Minibinder design against an insect cytidine deaminase

A phenylalanine on a strand near the target's N-terminus marked the site, on a cytidine deaminase from Endopterygota. The starting 66-residue minibinder paired its own strand with that one and laid its second helix alongside. All structures and binding outcomes here came from prediction, and none was measured.

Target sequence: MNPLLSHHFHLEKVPLESLDSVSQQSLQQAVKTRENAYNAYSKFKVGASVVTEDDLIFTGCNVENCTYTAICAERTAYVKAISEGHRKFKSVAVVAFQENNLTAPCGTCRQFMAEFGDVIVYIAKPTLEEVFVCRLNDLLPLRFHLD

Starting binder: GSPNSLELDVENESFDEFFEKIYQFYERNGLSVQDFFDLADMLQYFGIVSEEEADSLKAKIIERLQ

A model of the two together, with the target as the first chain:
Amino acid sequence: MNPLLSHHFHLEKVPLESLDSVSQQSLQQAVKTRENAYNAYSKFKVGASVVTEDDLIFTGCNVENCTYTAICAERTAYVKAISEGHRKFKSVAVVAFQENNLTAPCGTCRQFMAEFGDVIVYIAKPTLEEVFVCRLNDLLPLRFHLD
Amino acid sequence: GSPNSLELDVENESFDEFFEKIYQFYERNGLSVQDFFDLADMLQYFGIVSEEEADSLKAKIIERLQ
Repeated sequence: MNPLLSHHFHLEKVPLESLDSVSQQSLQQAVKTRENAYNAYSKFKVGASVVTEDDLIFTGCNVENCTYTAICAERTAYVKAISEGHRKFKSVAVVAFQENNLTAPCGTCRQFMAEFGDVIVYIAKPTLEEVFVCRLNDLLPLRFHLD
Repeated sequence: GSPNSLELDVENESFDEFFEKIYQFYERNGLSVQDFFDLADMLQYFGIVSEEEADSLKAKIIERLQ
């Protein structure tokens, strides 16, 4: 019988200036790409960027249609990097703001990203006044060991 | 612990323990009530708490501040 793994969620709040240069750039690029989101129905704009182990930045924004067949910003960023041959990532930045609520788009993006290993996750509003920092593995409460 | 950090044990801590830890994080960092609401929404967004639990966190801070 496998014992259940204890799940700990750790979150830090840091100023943007405390992050390294590539992380600051990745957040800024996520803000910029967020403006390209196609979300005429939900009006919920998300920008994302992923940083490869080689410090390259790939961006994505969410895209939806009228039947709620949406493609999340994080997955878009990952797929662009993977299509260019990258497999190892250091961080993902997610920039979103909705006036009344921040609603999770779907859980499949977290599972998709987990295929490529743990990363630092940056979460911020477009103003970037405060950055929240956690790890992708902390966002998967029922951890699954992959060989 | 660090005033800039929040540590939740999802499997072993009660909801009341979650609230107290999030409240201490909020208080130590001088956050606004809106920031507390944003934290609750973020925890829901990432699946750490349910929608019902996120709503309960928001209700409890309002009750606490009365």

Each round edited the incumbent, the best design so far. Residues belong to the binder unless marked as the target's.

Round 1. L43Y+K58E changed a helix 2 leucine resting against target F9 and a helix 3 lysine with no stable target contact. On this prediction, the pair would make binding weaker, and the starting design stayed. No reliable pose emerged. Tyrosine may have been too bulky or polar beside target F9, though neither edit was isolated.

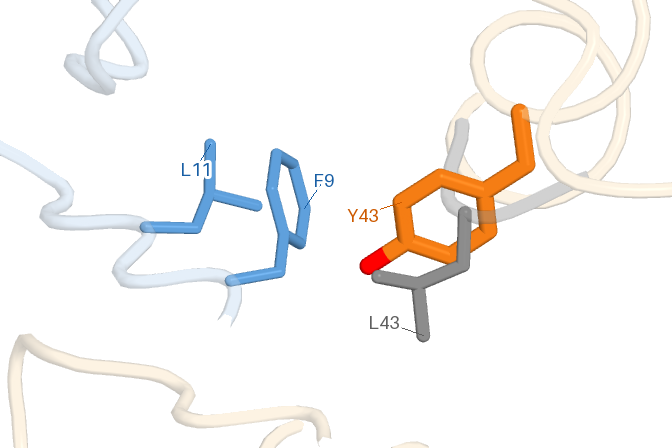
L43Y near target F9 and L11, with the old side chain gray, the new one orange and target residues blue. Dashes in these pictures mark polar contacts in a single prediction; the discussion ignores those that don't recur across predictions.

Round 2. E7D+E11F+D41N+F46M spanned the interface. Strand residue E7 had hydrogen-bonded to target H10, and loop residue E11 had touched target S6 and H7. In helix 2, D41 had met target L102, and F46 target R110, I123 and L139. With these edits, the modelled association seemed to improve, and all four were carried forward. D7 bonded to target H8, F11 spread over target L5, S6, H7, R143 and L146, and N41 bonded to the backbone of target N100. M46 lay against target F9, A104 and L139, its backbone bonding to target R110. Elsewhere, F25 reached target L11, Q34 and D38 reached target N100, and Y45 lost its bond to target E74. Broader nonpolar packing plausibly helped, but no single edit could be credited.

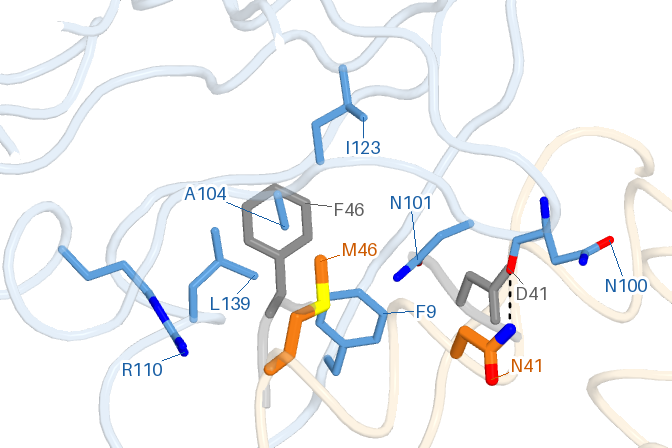
F46M and D41N among target F9, N100, A104, R110 and L139.

Round 3. M42A+M46L replaced two helix 2 methionines, M42 against target L102 and A104, and M46 against target F9, A104 and L139. For predicted binding, the pair was very harmful and was dropped. The binder could not be placed with confidence. Alanine probably left a cavity, and branched leucine may have fitted less well than flexible methionine.

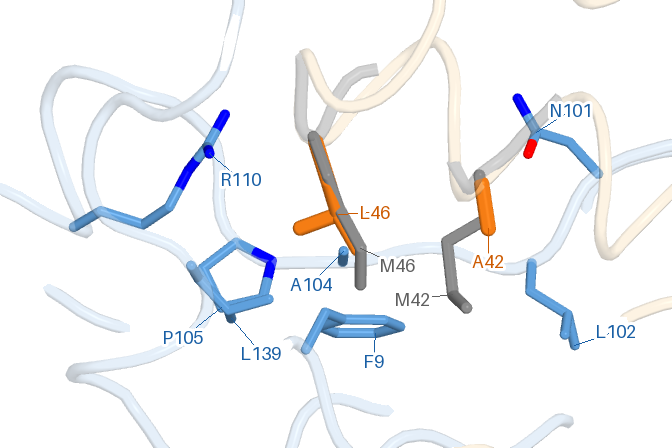
M42A and M46L laid onto the earlier pose, near target F9, L102, A104 and L139.

Round 4. D38L+G47H changed a helix 2 aspartate that formed a salt bridge with target K125 and bonded to the backbone of target N101, and a loop glycine grazing target L142, R143 and F144. Engineered into the incumbent, the edits greatly loosened computed binding and were discarded. The pose was uncertain. Leucine could supply neither polar interaction, and histidine may have crowded the loop.

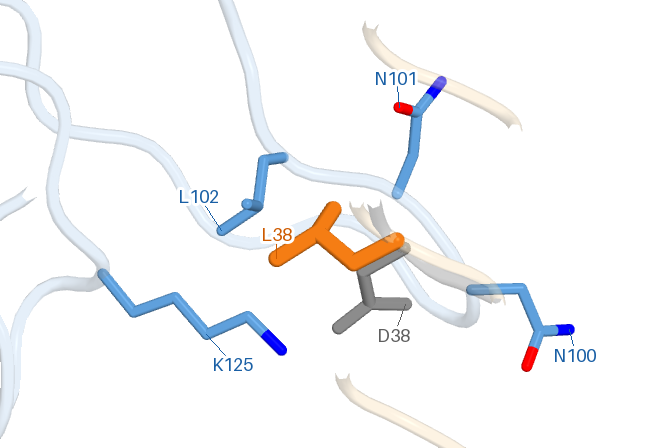
D38L laid onto the earlier pose, near target N100, N101, L102 and K125.

Round 5. L31M+F37D altered a loop leucine against target K13 and a helix 2 phenylalanine brushing target N100. On this prediction, binding would be about the same, so the incumbent stood. Neither new residue kept a steady target contact, and V10 lost touch with target R143. Both positions appeared peripheral.

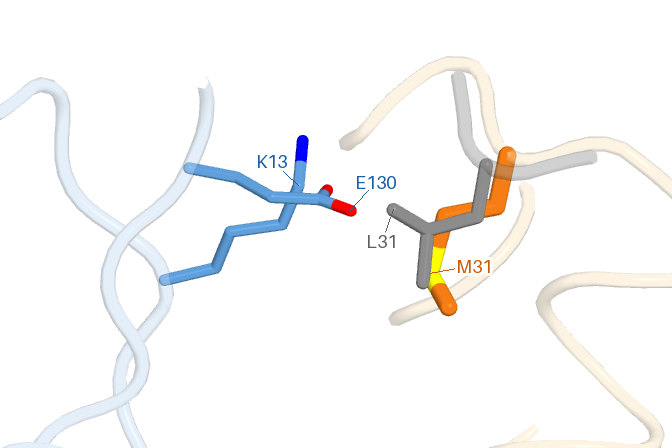
L31M near target K13 and E130.

Round 6. F11Y+M46W+G47A+I48V changed F11, on the target's L5–H7 loop, and three consecutive residues. M46 and I48 had shared target F9, while G47 had skimmed target L142–F144. With these edits, the modelled association seemed to deteriorate sharply, and none was kept. No dependable pose remained. Tryptophan may have overfilled the methionine's space, among other possible causes.

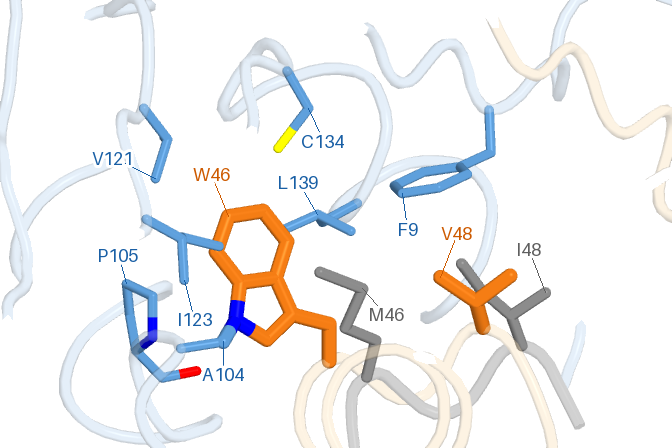
M46W and I48V near target F9, A104, I123 and L139.

Round 7. F11E+N41D+M46F+V49I restored two starting residues and changed two loop positions. F11 had covered target L5–H7, N41 had bonded to target N100, M46 had met target F9, A104 and L139, and V49 had grazed target R143 and F144. For predicted binding, the set was harmful and was dropped. E11 touched only target L142, while D41 and I49 had no steady partners. F46 kept the backbone bond to target R110 and met target I123 and L139. F25 and Q34 lost their contacts with target L11 and N100, suggesting a shifted, poorer fit.

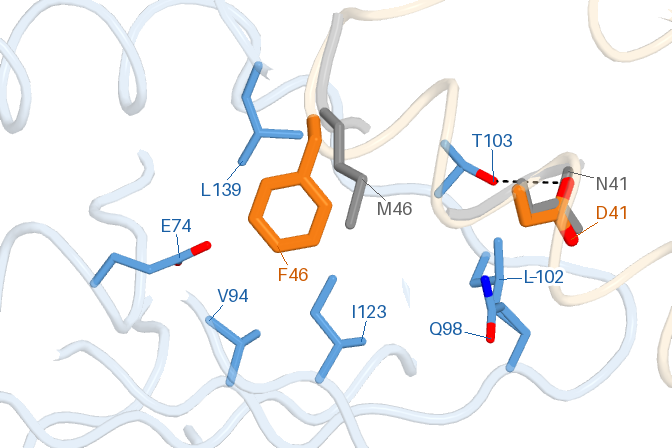
M46F and N41D near target L102, I123 and L139, with the old binder laid onto the new pose.

Round 8. E13D+K60R changed a loop residue and a helix 3 residue, neither in steady contact with the target. Engineered into the incumbent, the edits roughly preserved computed binding and were not adopted. Both stayed off the interface, and V10 lost its contact with target R143. Keeping both charges probably limited the effect.

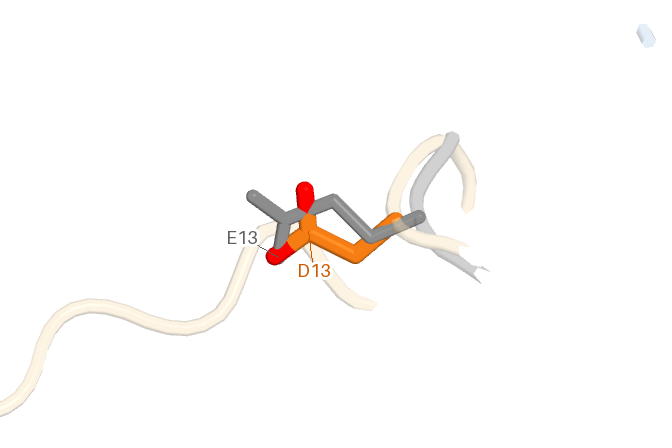
E13D, with no target residue close enough to draw.

Round 9. Q34E+I48V changed a helix 2 glutamine hydrogen-bonded to target N100 and a loop isoleucine against target F9 and L142. On this prediction, the pair would make binding weaker, and it was set aside. The new contacts were unresolved. Either the added charge or valine's shorter reach could have been responsible.

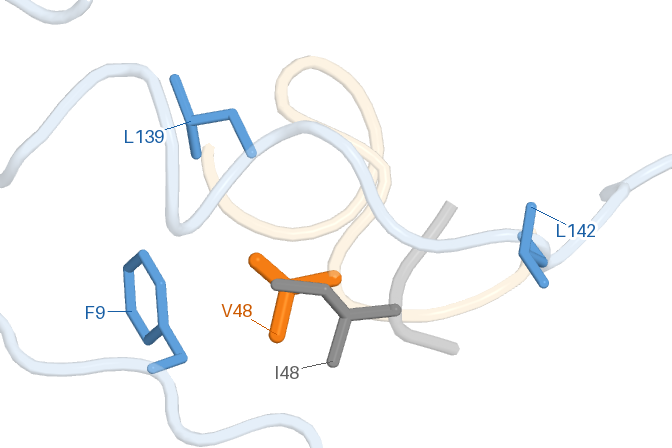
I48V near target F9, L139 and L142.

Round 10. F11W+G47P replaced the ring between target L5–H7 and R143, and the glycine near target L142–F144. With these edits, the modelled association seemed to deteriorate severely, and the incumbent stayed. No trustworthy pose was found. The larger ring may not have fitted, or proline may have distorted the turn after helix 2.

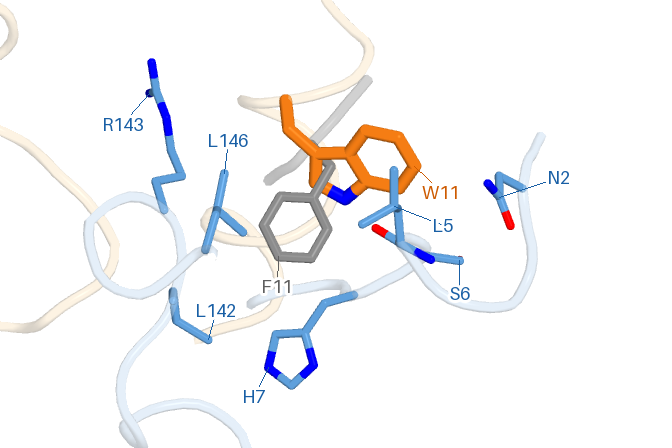
F11W laid onto the earlier pose, near target L5, S6, H7, R143 and L146.

Round 11. D38N+V49Q changed the aspartate paired with target K125 and the valine at the edge of target R143 and F144. For predicted binding, the pair was very harmful and was rejected. Placement was uncertain. Asparagine kept the aspartate's shape without its charge, which pointed to the salt bridge, although V49Q could also have contributed.

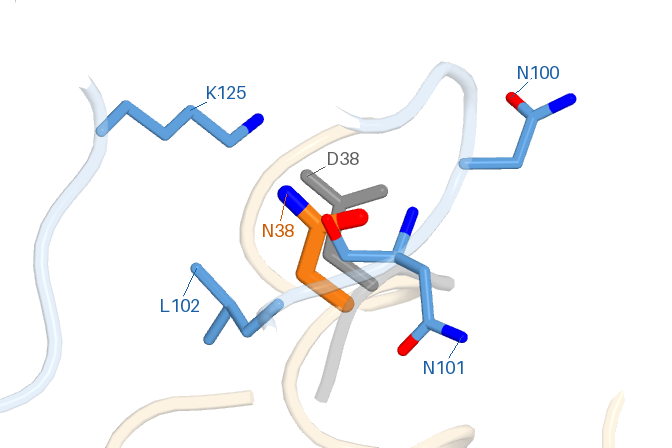
D38N laid onto the earlier pose, near target N100, N101 and K125.

Round 12. N41H+Y45L fell in helix 2, where N41 had bonded to the backbone of target N100. Y45 had rested on target C106, its backbone bonding to target R110. Engineered into the incumbent, the edits loosened computed binding and were dropped. The pose was unreliable. Losing the amide's hydrogen-bond geometry or the aromatic surface was a plausible cause.

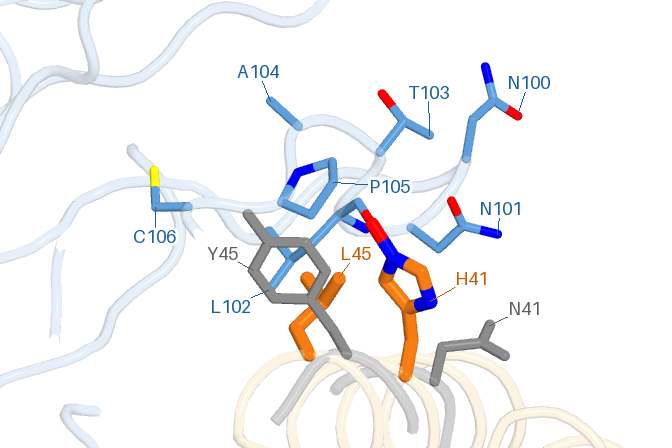
Y45L and N41H near target N100, L102, A104 and C106.

Round 13. Q34D+Y45I changed the glutamine bonded to target N100 and the tyrosine on target C106. On this prediction, the pair would make binding much weaker, so neither was kept. No clear pose formed. Aspartate may have been too short, and beta-branched isoleucine may have suited neither the helix nor the ring's space.

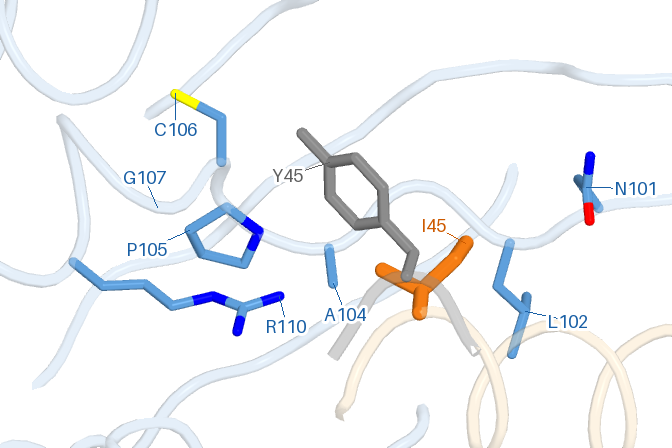
Y45I near target A104, P105, C106 and R110.

Round 14. D38Y+L39M replaced the partner of target K125 and its neighbor, which had lightly touched target L11 and L102. With these edits, the modelled association seemed to deteriorate greatly, and both were discarded. Contacts could not be assigned. A bulky, neutral ring probably suited the aspartate's polar surroundings poorly.

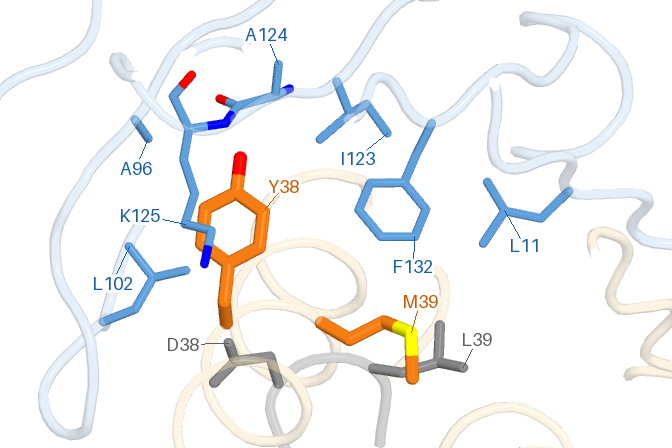
D38Y and L39M near target L11, L102, I123 and K125.

Round 15. N4Y+L8A+N12Q+F25M included two loop asparagines, N4 grazing target L11–K13 and N12 target M1. Strand residue L8 had met target F9 through both backbone and side chain, and F25 in helix 1 had touched target L11 and F132. For predicted binding, the set was very harmful and was dropped. No pose was dependable. Lost packing at L8 or F25 may have undermined the interface or the binder's fold.

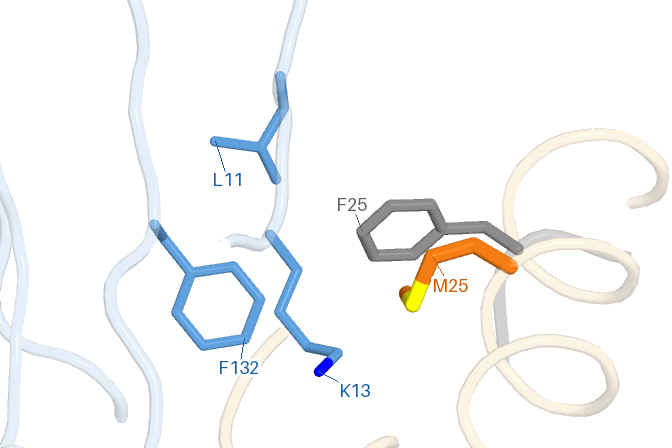
F25M laid onto the earlier pose, near target L11, K13 and F132.

Round 16. L8R+D38K changed the leucine on target F9 and the aspartate facing target K125. Engineered into the incumbent, the edits greatly loosened computed binding and were rejected. The arrangement was unresolved. Arginine likely brought charge into a nonpolar patch, while lysine could have repelled target K125.

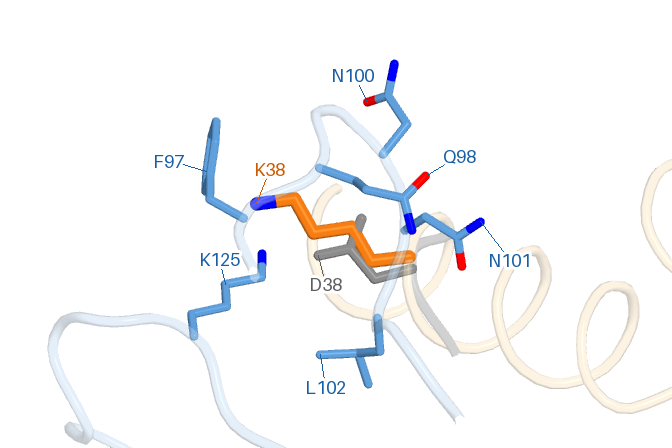
D38K laid onto the earlier pose, near target N100, N101, L102 and K125.

Round 17. L31M+K60R changed the leucine against target K13 and a lysine off the interface. On this prediction, the pair would make binding stronger, and it entered the incumbent. Neither new residue held a steady target contact, so the contacts did not explain the gain. Each edit had earlier been part of a neutral pair.

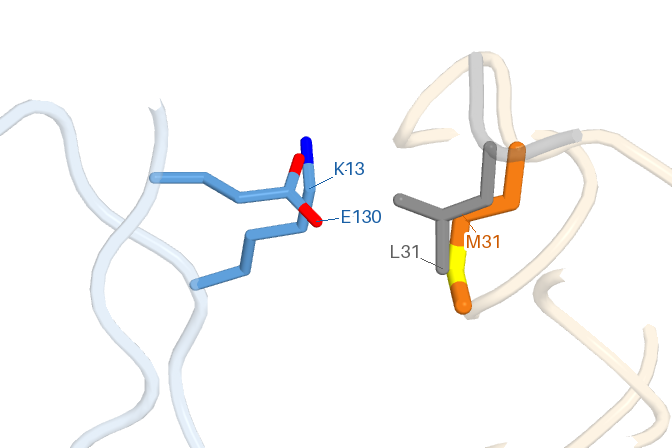
L31M beside target K13 and E130.

Round 18. E13D+F18K changed a loop glutamate without a steady target partner and a helix 1 phenylalanine brushing target R143. With these edits, the modelled association seemed to improve greatly, and both were kept. Neither new residue steadily touched the target, though D7 gained a hydrogen bond to target H10. E13D had been in a neutral pair in round 8, hinting at an indirect effect of F18K, but neither edit was isolated.

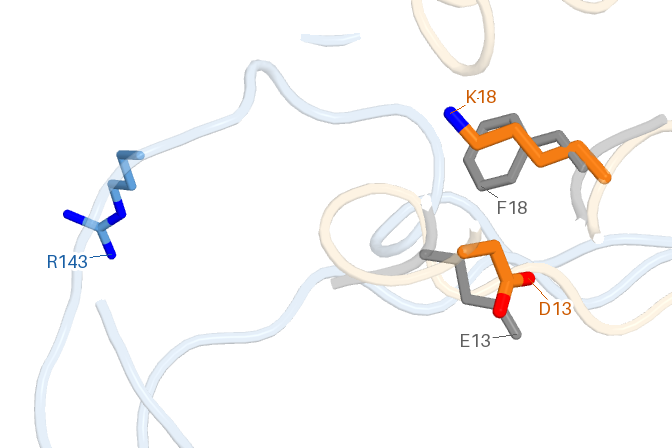
F18K and E13D, with target R143.

The best design came from round 18 and carried E7D+E11F+E13D+F18K+L31M+D41N+F46M+K60R. Its interface was confidently modelled, and its predicted binding was far better than the starting design's.

Final binder: GSPNSLDLDVFNDSFDEKFEKIYQFYERNGMSVQDFFDLANMLQYMGIVSEEEADSLKARIIERLQ

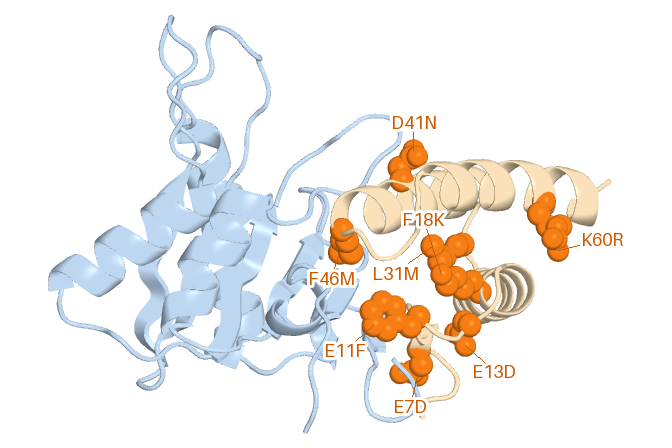
The final complex, with the target pale blue, the binder pale orange and side chains that differ from the start as orange spheres.

For this target, the predictions favored a binder whose L6, L8 and V10 paired backbones with target L11, F9 and H7. Nonpolar L8, L43, M46 and I48 surrounded target F9, and flexible methionines at 42 and 46 covered target L102, A104, I123 and L139. Aromatic side chains suited positions 11, 25 and 45, against target L5, L11 and C106 respectively.

On the polar side, the predictions favored aspartate at 38, facing target K125, and neutral amides at 34 and 41, bonding to target N100. Every variant that replaced D38 or G47 fared far worse, though always with other edits present. Positions with little direct contact also mattered, for reasons the contacts left unclear. With the caution that edits always came in groups, the predictions argued against shrinking or charging the side chains around target F9, placing tryptophan at 11 or 46, putting acids beside target N100, and giving up D38, Y45 or G47.